# Mutating an antibody Fv against the lipoprotein Blc

A loop phenylalanine, next in sequence to a methionine and a proline, was the landmark of this site on the outer membrane lipoprotein Blc from Azohydromonas. The site also included several strands and a glutamate-rich loop. All structures and outcomes here came from modelling and, though plausible, were not checked by experiment.

Target sequence: MATAVPLAVAHFRVARQAPVATAPLLDLRRYAGRWFEIARLPLTTERECDSDVTATYTLLGRDRLRIVNSCYTRDGVLEEVRGVARPTGSDGAKLEVCFMPKALRWLPGSWAPYWVLHVDPDYGAAVVGTPDRKHLWLLSRSPFMDDSQLQRLLLHARAQGFDTTQLMRTPQGVHRS

Starting Fv: VH: QVQLVQSGAEVKKPGSSVKVSCKASGGTIRKFLISWVRQAPGQGLEWMGWIIPGDGKTNYAQKFQGRVIITADESSNTAYMELNSLKSEDTAVYYCAKAMIGGPFHPGFPFYYRIIIWGQGTMVTVSS VL: DIVLTQTPLSLPVSLGDQASISCRSSQSFLDSNGGNYLHWYLQKPGQSPKLLIYKVSNRASGVPDRFSGSGSGTDFTLKISRVEAEDLGVYFCSQNTYGGYTTFGAGTKLELK

Modelled complex:
């Protein structure tokens, strides 16, 4: 006489991918300054950049950063774009950015998310992404980063469900001395 | 050095279609925007549309909406422009052009571009 | 759409002359830097257009310093300090900010008197 193992109704935990988690706290004063882009996921508006992609943040008061993003083209021409960043919450790690002319910044939809997924305790390296997981930047205070440090930073992105298979290393030290 | 080489001259009858090819050498088209511009004999430049091959996004001038199809094949490094329902006023030299895309280093904002390299042009004659 | 109006449409010159070409936009198209994405192309007889000046005032690679661009807002100018024979042809201004459309001016033919 065979005993039937009841097919328990499998209550699959309905798991939607959890929202992207960010650093628990971001000190904007310490985050300010120059950052070198070490690697990124592909981005249409960076296609003219050949090398030496940097972002420079200047603290304005206590709650905003002025942004200067720059790179060099293949022909050695410096390109710069200016914007502003602001926090969206008390912890400061979920920022939003605007690259519209000042007169247009008040419009709905003029701001896009800039989420700091991780920052090293010494503020020497950071992982930045978007909540849709389609965009990612690895930033460092140093223009060069060895592979072991790169992989350490990527673990933070992968832990948050980012697909890093298309990651591009950003050349540094090509046009700057 | 990147070059754009277009397909040869064509003679077409009214009501037919033409498909002009534009093959890039010396670099992938994936990094660029490909724009199509035409010039009727003795006339100025007229923008027709563009494609961003990596994204597949296209944009067409209103005048050509519904008649023009711009495509790209990354594996052959070639862009195409097809113009349907040809009329005699479509007689022109058709240029493909490679443009650098720029803008903020962040998604969600308008981009800009500048054309850096033009193809040699393809004469399309539509004889009535 | 932004309309670019070039003047003059024809510019007769002698070699060595200074030349000036105007491009006027129907509306402002400033970016977040306060700049304009206005470009100048030269089409020599029988050739494809070539980039001459981009973003108002930047010379493309290989463009002689006798070419300069200036302007802001809606009014832009291309100047040639001393015209040489290889400068003859048709000059087009162009823009492609906001909305991704490209527009061209009608062209200015630089030709010998």
């Amino acid at each position: 006489m065979a005993t039937a193992v009841p097919l328990a109704v499998a209550h699959f935990r309905v798991a939607r991918q959890a929202p992207v988690a960010t650093a628990p706290l971001l000190d904007l004063r310490r985050y300010a300054g120059r950052w070198f882009e070490i690697a990124r996921l592909p981005l249409t508006t960076e296609r003219e950049c050949d090398s030496d992609v940097t972002a420079t943040y200047t603290l304005l008061g206590r709650d905003r950063l002025r942004i200067v993003n720059s790179c060099y083209t293949r022909d050695g021409v410096l390109e710069e774009v200016r914007g502003v960043a602001r926090p969206t919450g008390s912890d400061g790690a979920k920022l939003e950015v605007c690259f519209m002319p000042k007169a247009l910044r008040w419009l709905p939809g003029s701001w896009a998310p800039y989420w700091v997924l991780h920052v090293d305790p010494d503020y020497g390296a950071a992982v930045v992404g978007t909540p849709d997981r389609k965009h990612l930047w690895l930033l460092s205070r140093s223009p060069f980063m060895d592979d072991s440090q790169l992989q350490r930073l990527l673990l933070h992105a992968r832990a948050q469900g980012f697909d890093t298979t298309q990651l591009m290393r950003t050349p540094q030290g090509v046009h700057r001395s | 050095q990147v070059q754009l080489v277009q397909s040869g001259a064509e003679v077409k009858k009214p009501g037919s279609s033409v498909k002009v090819s534009c093959k890039a050498s010396g670099g992938t088209i994936r990094k660029f925007l490909i724009s199509w511009v035409r010039q009727a004999p003795g006339q100025g430049l007229e923008w027709m549309g563009w494609i961003i091959p990596g994204d597949g996004k296209t944009n067409y001038a209103q005048k050509f909406q519904g008649r023009v199809i711009i495509t790209a094949d990354e594996s052959s490094n070639t862009a195409y422009m097809e113009l349907n329902s040809l009329k005699s006023e479509d007689t022109a030299v058709y240029y493909c052009a490679k443009a650098m895309i720029g803008g903020p280093f962040h998604p969600g904002f308008p981009f800009y571009y500048r054309i850096i390299i033009w193809g040699q042009g393809t004469m399309v004659t539509v004889s009535s | 759409d932004i309309v670019l109006t070039q003047t003059p449409l024809s510019l007769p010159v002698s070699l060595g002359d200074q030349a000036s070409i105007s491009c006027r936009s129907s509306q402002s198209f400033l970016d977040s830097n306060g700049g304009n994405y206005l470009h100048w192309y030269l089409q020599k007889p029988g050739q494809s257009p070539k980039l001459l000046i981009y973003k108002v005032s930047n010379r493309a690679s290989g463009v002689p310093d006798r070419f300069s661009g200036s302007g802001s807002g809606t009014d832009f100018t291309l100047k040639i300090s001393r015209v040489e024979a290889e400068d003859l042809g048709v000059y087009f201004c162009s823009q492609n900010t906001y909305g991704g459309y490209t527009t061209f001016g009608a062209g200015t033919k630089l030709e010998l008197k």

Binder residues are marked HC (heavy chain) or LC (light chain), and unmarked residues belong to the target. Numbering is sequential along each chain.

## 1. LC N33Y

LC N33Y, in CDR-L1, left predicted binding unchanged. The asparagine had hydrogen-bonded to the backbone of E80 and R82 and touched V81, whereas the tyrosine lay against F99. Aromatic contact may have offset the lost bonds. The starting design remained the running best.

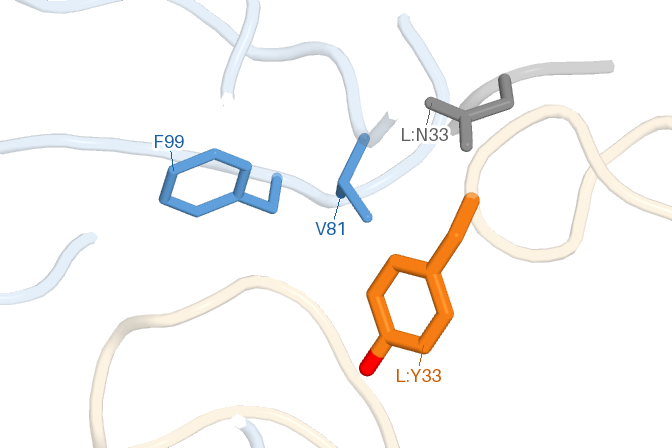
LC N33Y near target V81 and F99, with the old binder overlaid on the new pose (old side chain gray, new orange, target blue). Dashes in these pictures mark polar contacts in a single prediction; the text follows the consensus of the predictions, so the two can differ.

## 2. HC G103V, HC Y112K and LC Y98G

Combining HC G103V and HC Y112K in CDR-H3 with LC Y98G in CDR-L3 was not expected to alter affinity. The valine settled against V81, the lysine lost the tyrosine's hydrogen bond to E48, and the LC position stayed peripheral. The pose shifted, forming a salt bridge from HC K98 to E46 but separating HC I101 from T44. None of the mutations was kept.

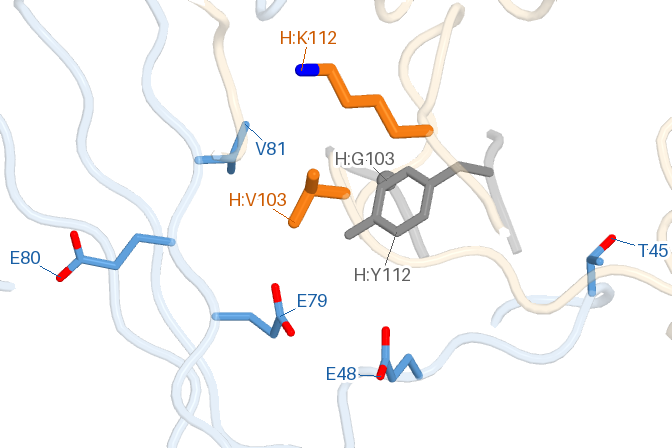
HC G103V and HC Y112K with target T45, E48, E79 and V81.

## 3. LC N33Q

With LC N33Q, the Fv was predicted to bind about as tightly as before. The longer amide still reached V81 and the R82 backbone, and bonded to the backbone of F99 in place of E80. This looked like an even trade, and the asparagine stayed.

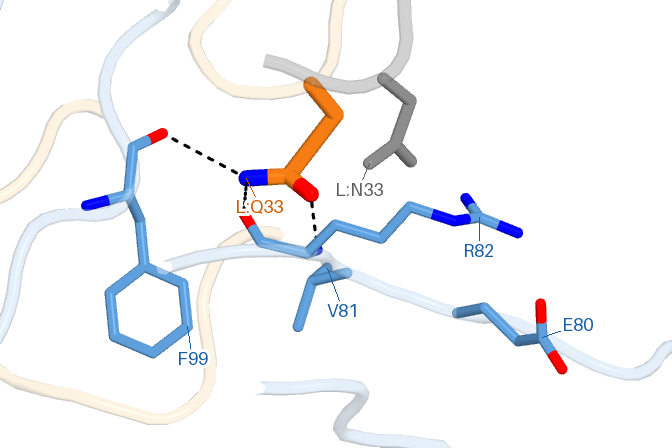
LC N33Q with target E80, V81, R82 and F99.

## 4. LC L30Y

LC L30Y, in CDR-L1, had no clear effect on predicted affinity. Both leucine and tyrosine only grazed P101, so the ring apparently found little surface to cover. It was not retained.

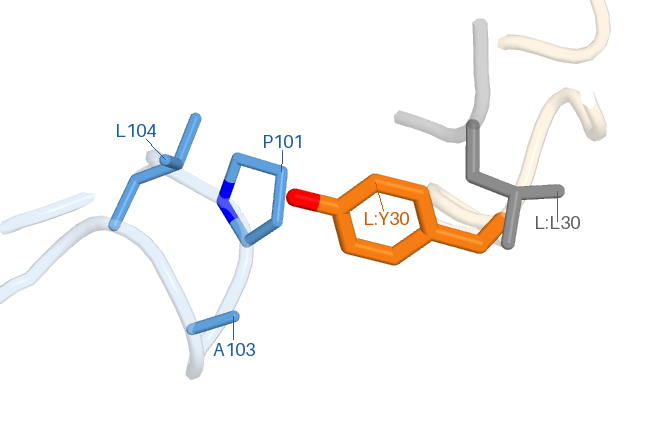
LC L30Y near target P101, A103 and L104.

## 5. HC F105P

HC F105P, in CDR-H3, was predicted to stabilize the complex. The phenylalanine had touched E46, C49, V53 and the strand from N69 to C71, while the smaller proline rested on R40 and V53.

The pose shifted, bringing CDR-H1 against the target's acidic loop: HC R30 met T44, HC F32 met E46, and HC K31 formed a backbone hydrogen bond with E46. Some contacts were lost, including that of HC P104 with F99. Less bulk and a stiffer backbone may have let the Fv seat better overall. This design became the running best.

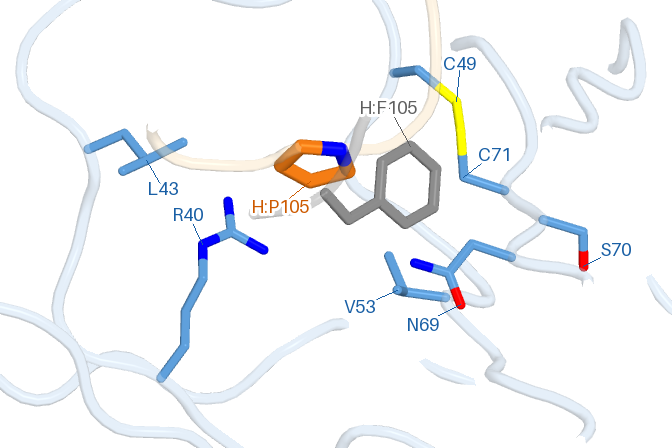
HC F105P with target R40, C49, V53 and N69 to C71.

## 6. HC Y112S

Predicted binding was unchanged by HC Y112S in CDR-H3. In the running best, the tyrosine lay against E79 and hydrogen-bonded to it, while serine made no lasting contact. New contacts from HC P104 to E80 and HC P105 to L43 may have compensated. The tyrosine was kept.

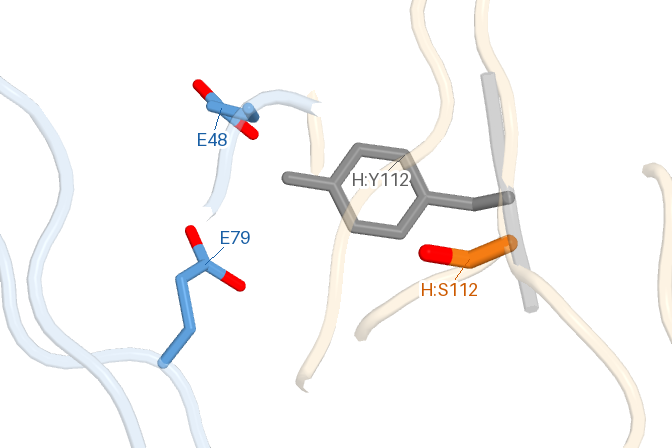
HC Y112S near target E48 and E79.

## 7. HC Y112N

HC Y112N was predicted neither to stabilize nor to destabilize the complex. Asparagine also failed to engage E79, while HC D55 gained a hydrogen bond to T44. Together with the serine, this suggested that the tyrosine's bond was dispensable. The running best stood.

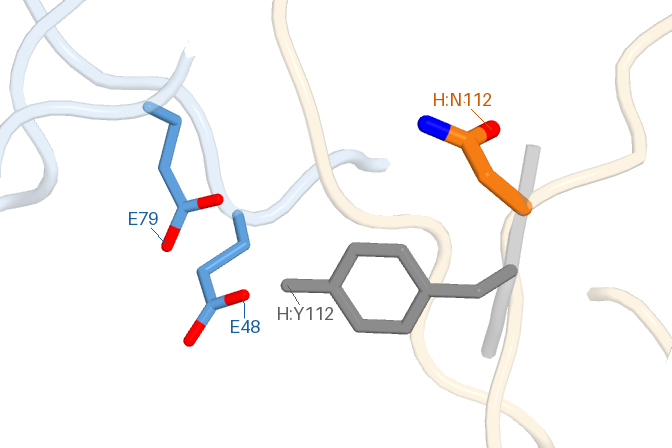
HC Y112N near target E48 and E79.

## 8. HC K31R, HC I52L and HC H106V

HC K31R (CDR-H1), HC I52L (CDR-H2) and HC H106V (CDR-H3) were together expected to enhance affinity. The arginine preserved the backbone bond with E46, lay along that residue and added a hydrogen bond to the T44 backbone. Leucine covered T45, as isoleucine had. The valine met F99, replacing the histidine's backbone bond to R47.

Guanidinium groups bond well to backbone carbonyls, and valine suits an aromatic neighbour, so either could have helped, but no variant separated the effects. All three mutations entered the running best.

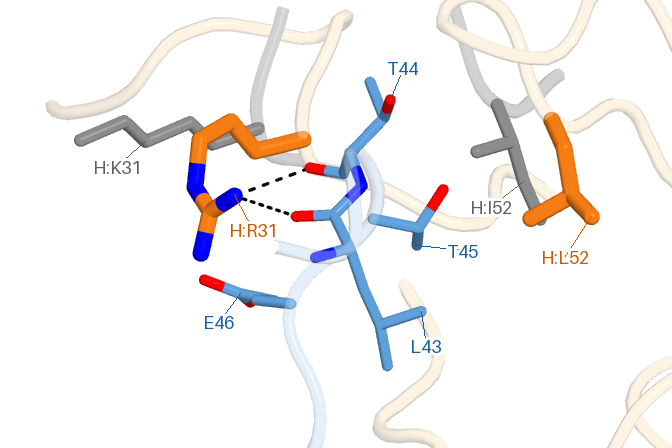
HC K31R and HC I52L with target L43, T44, T45 and E46.

## 9. LC D31A, LC Y98E and LC G99R

LC D31A in CDR-L1, with LC Y98E and LC G99R in CDR-L3, left expected affinity about level. Alanine gave up the aspartate's faint contact with P101 and K102, glutamate touched P101 and L104 as tyrosine had, and arginine reached L107. Meanwhile, LC N33 let go of V81 and R82, perhaps cancelling any gain. The set was dropped.

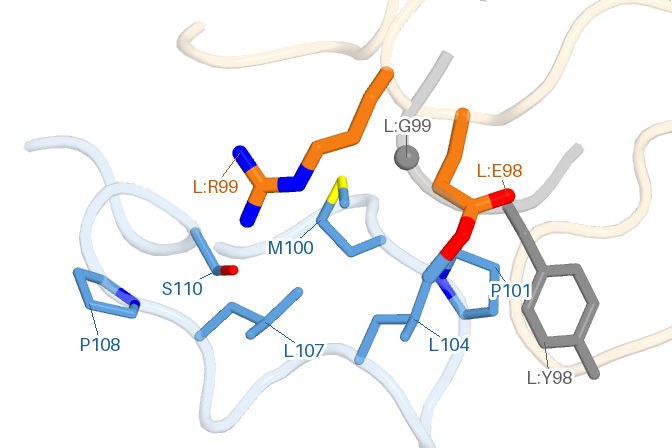
LC Y98E and LC G99R with target M100, P101, L104 and L107.

## 10. HC F32T, HC L52A and HC G108Y

After HC F32T (CDR-H1), HC L52A (CDR-H2) and HC G108Y (CDR-H3), predicted binding was essentially the same. The smaller side chains lost their packing on E46 and T45, respectively. The tyrosine, where glycine had only brushed A112, covered V97 and A112 and bonded to the P113 backbone. Gains and losses may have balanced, and the running best was unaltered.

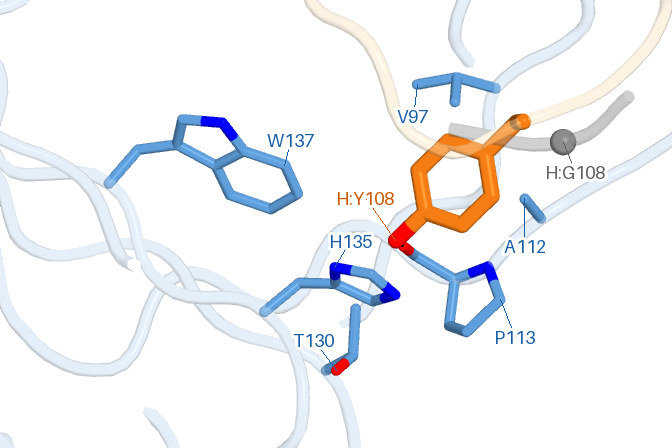
HC G108Y with target V97, A112, P113 and W137.

## 11. LC S32E

LC S32E, in CDR-L1, was not predicted to tighten or weaken binding. Serine's contact with P101 gave way to a salt bridge with R105. Surface charge pairs often barely repay the cost of shedding water, which may have applied here. The serine stayed.

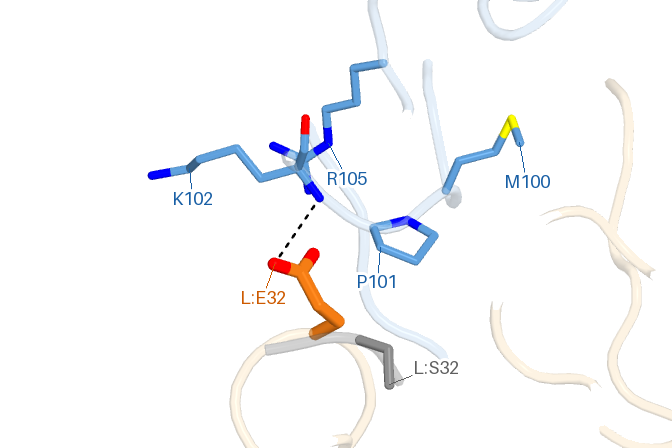
LC S32E near target P101, K102 and R105.

## 12. HC R114S

HC R114S, in CDR-H3, made no real difference to predicted binding. The salt bridge to E48 disappeared, leaving serine only just in reach, so this pair probably contributed little overall. The arginine was retained.

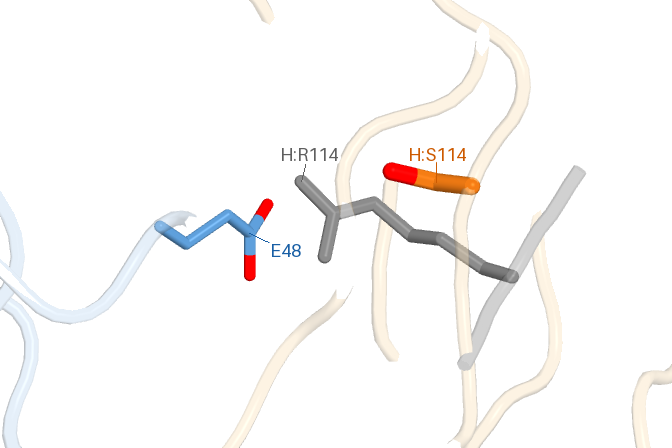
HC R114S beside target E48.

## 13. HC P110I

With HC P110I in CDR-H3, the Fv was predicted to bind more tightly. Neither residue had a lasting target contact, so direct interactions did not explain the result. The pose shifted: HC P107 gained L43 and H135, and HC P105 moved from L43 and C49 to V53. Removing the proline's backbone constraint may have let the loop settle better. The mutation joined the running best.

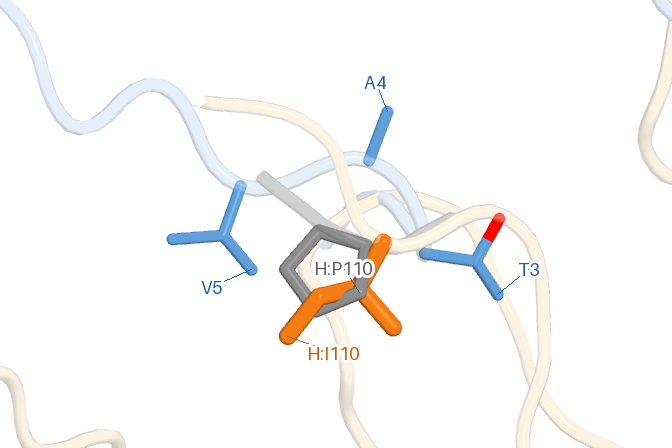
HC P110I with target T3, A4 and V5.

## 14. HC G108R

Expected affinity held steady with HC G108R in CDR-H3. Where glycine had made no lasting contact, arginine touched A112 and bonded to the G109 backbone. However, HC F109 lost A112, suggesting that the neighbours traded the same surface. The glycine remained.

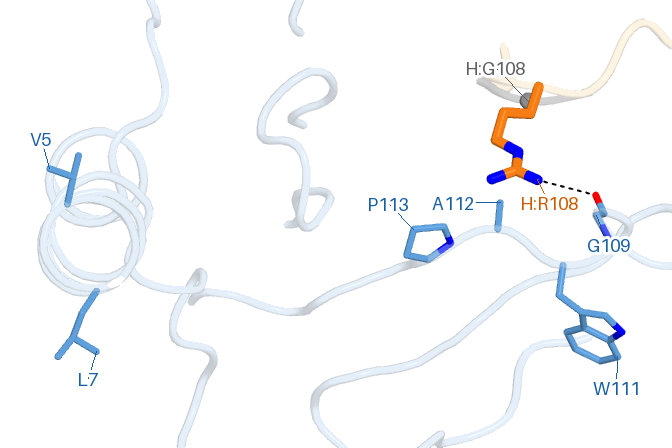
HC G108R with target G109, W111, A112 and P113.

## 15. HC N59L

HC N59L, in CDR-H2, left the predicted stability of the complex unchanged. Neither side chain engaged the target consistently, so the added hydrophobicity presumably had no partner. It was not carried forward.

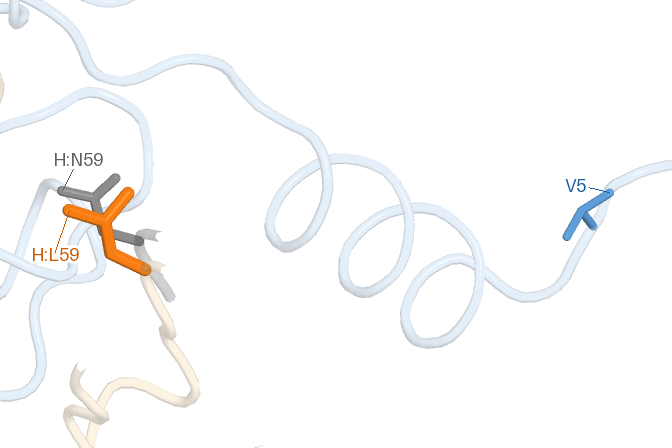
HC N59L with target V5.

## 16. HC K98N, HC P104T and HC Y112I

HC K98N, HC P104T and HC Y112I, all in CDR-H3, were expected to reduce affinity sharply. Asparagine lost the lysine's salt bridge to E46. The proline had nestled among N69 to C71 and E79 to V81, whereas threonine held only N69, with a hydrogen bond, and V81. Isoleucine lost the tyrosine's bond to E79.

The pose shifted, and HC R30 and HC R31 lost their hold on L43 and T44. Because other replacements of HC Y112 had been tolerated, the loss of the lysine or proline was the likelier cause, although neither was tested alone. The set was discarded.

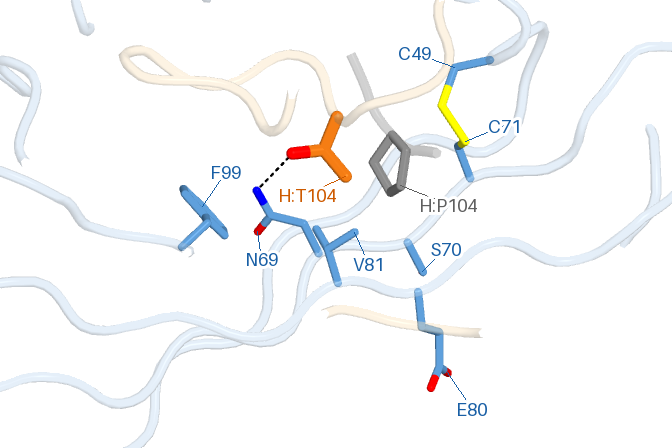
HC P104T with target N69, S70, C71, E80 and V81.

## What the predictions favored

The best design overall came from step 13 and carried HC K31R, I52L, F105P, H106V and P110I. Its modelled interface was confident, and its predicted binding was greatly improved over the start.

Final Fv: VH: QVQLVQSGAEVKKPGSSVKVSCKASGGTIRRFLISWVRQAPGQGLEWMGWILPGDGKTNYAQKFQGRVIITADESSNTAYMELNSLKSEDTAVYYCAKAMIGGPPVPGFIFYYRIIIWGQGTMVTVSS VL: DIVLTQTPLSLPVSLGDQASISCRSSQSFLDSNGGNYLHWYLQKPGQSPKLLIYKVSNRASGVPDRFSGSGSGTDFTLKISRVEAEDLGVYFCSQNTYGGYTTFGAGTKLELK

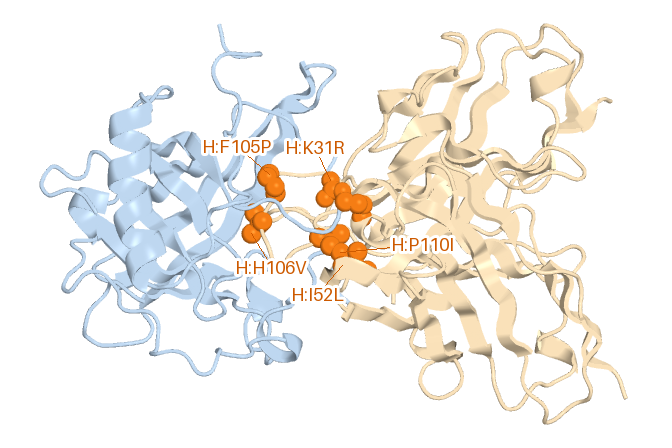
The final complex, with the target pale blue, the binder pale orange and side chains that differ from the start as orange spheres.

The predictions favored a CDR-H3 with compact, nonpolar residues at its centre: HC P104 between the N69 and V81 strands, HC P105 on R40 and V53, and HC P107 against L43, H135 and W137. Hydrophobic HC V106, F109 and F111 gathered around F99. Proline's value depended on position, since it was preferred to phenylalanine at HC 105 but lost to isoleucine at HC 110.

The acidic loop was matched by basic side chains and backbone hydrogen bonds, with HC R31 holding L43, T44 and E46, HC K98 pairing with E46, and HC I101 bonding to the E48 backbone. HC 112, HC 114 and the tested LC positions were tolerant, and new peripheral contacts brought no predicted gain. The main thing to avoid was giving up HC K98 and HC P104 together, which accompanied the large predicted loss in binding.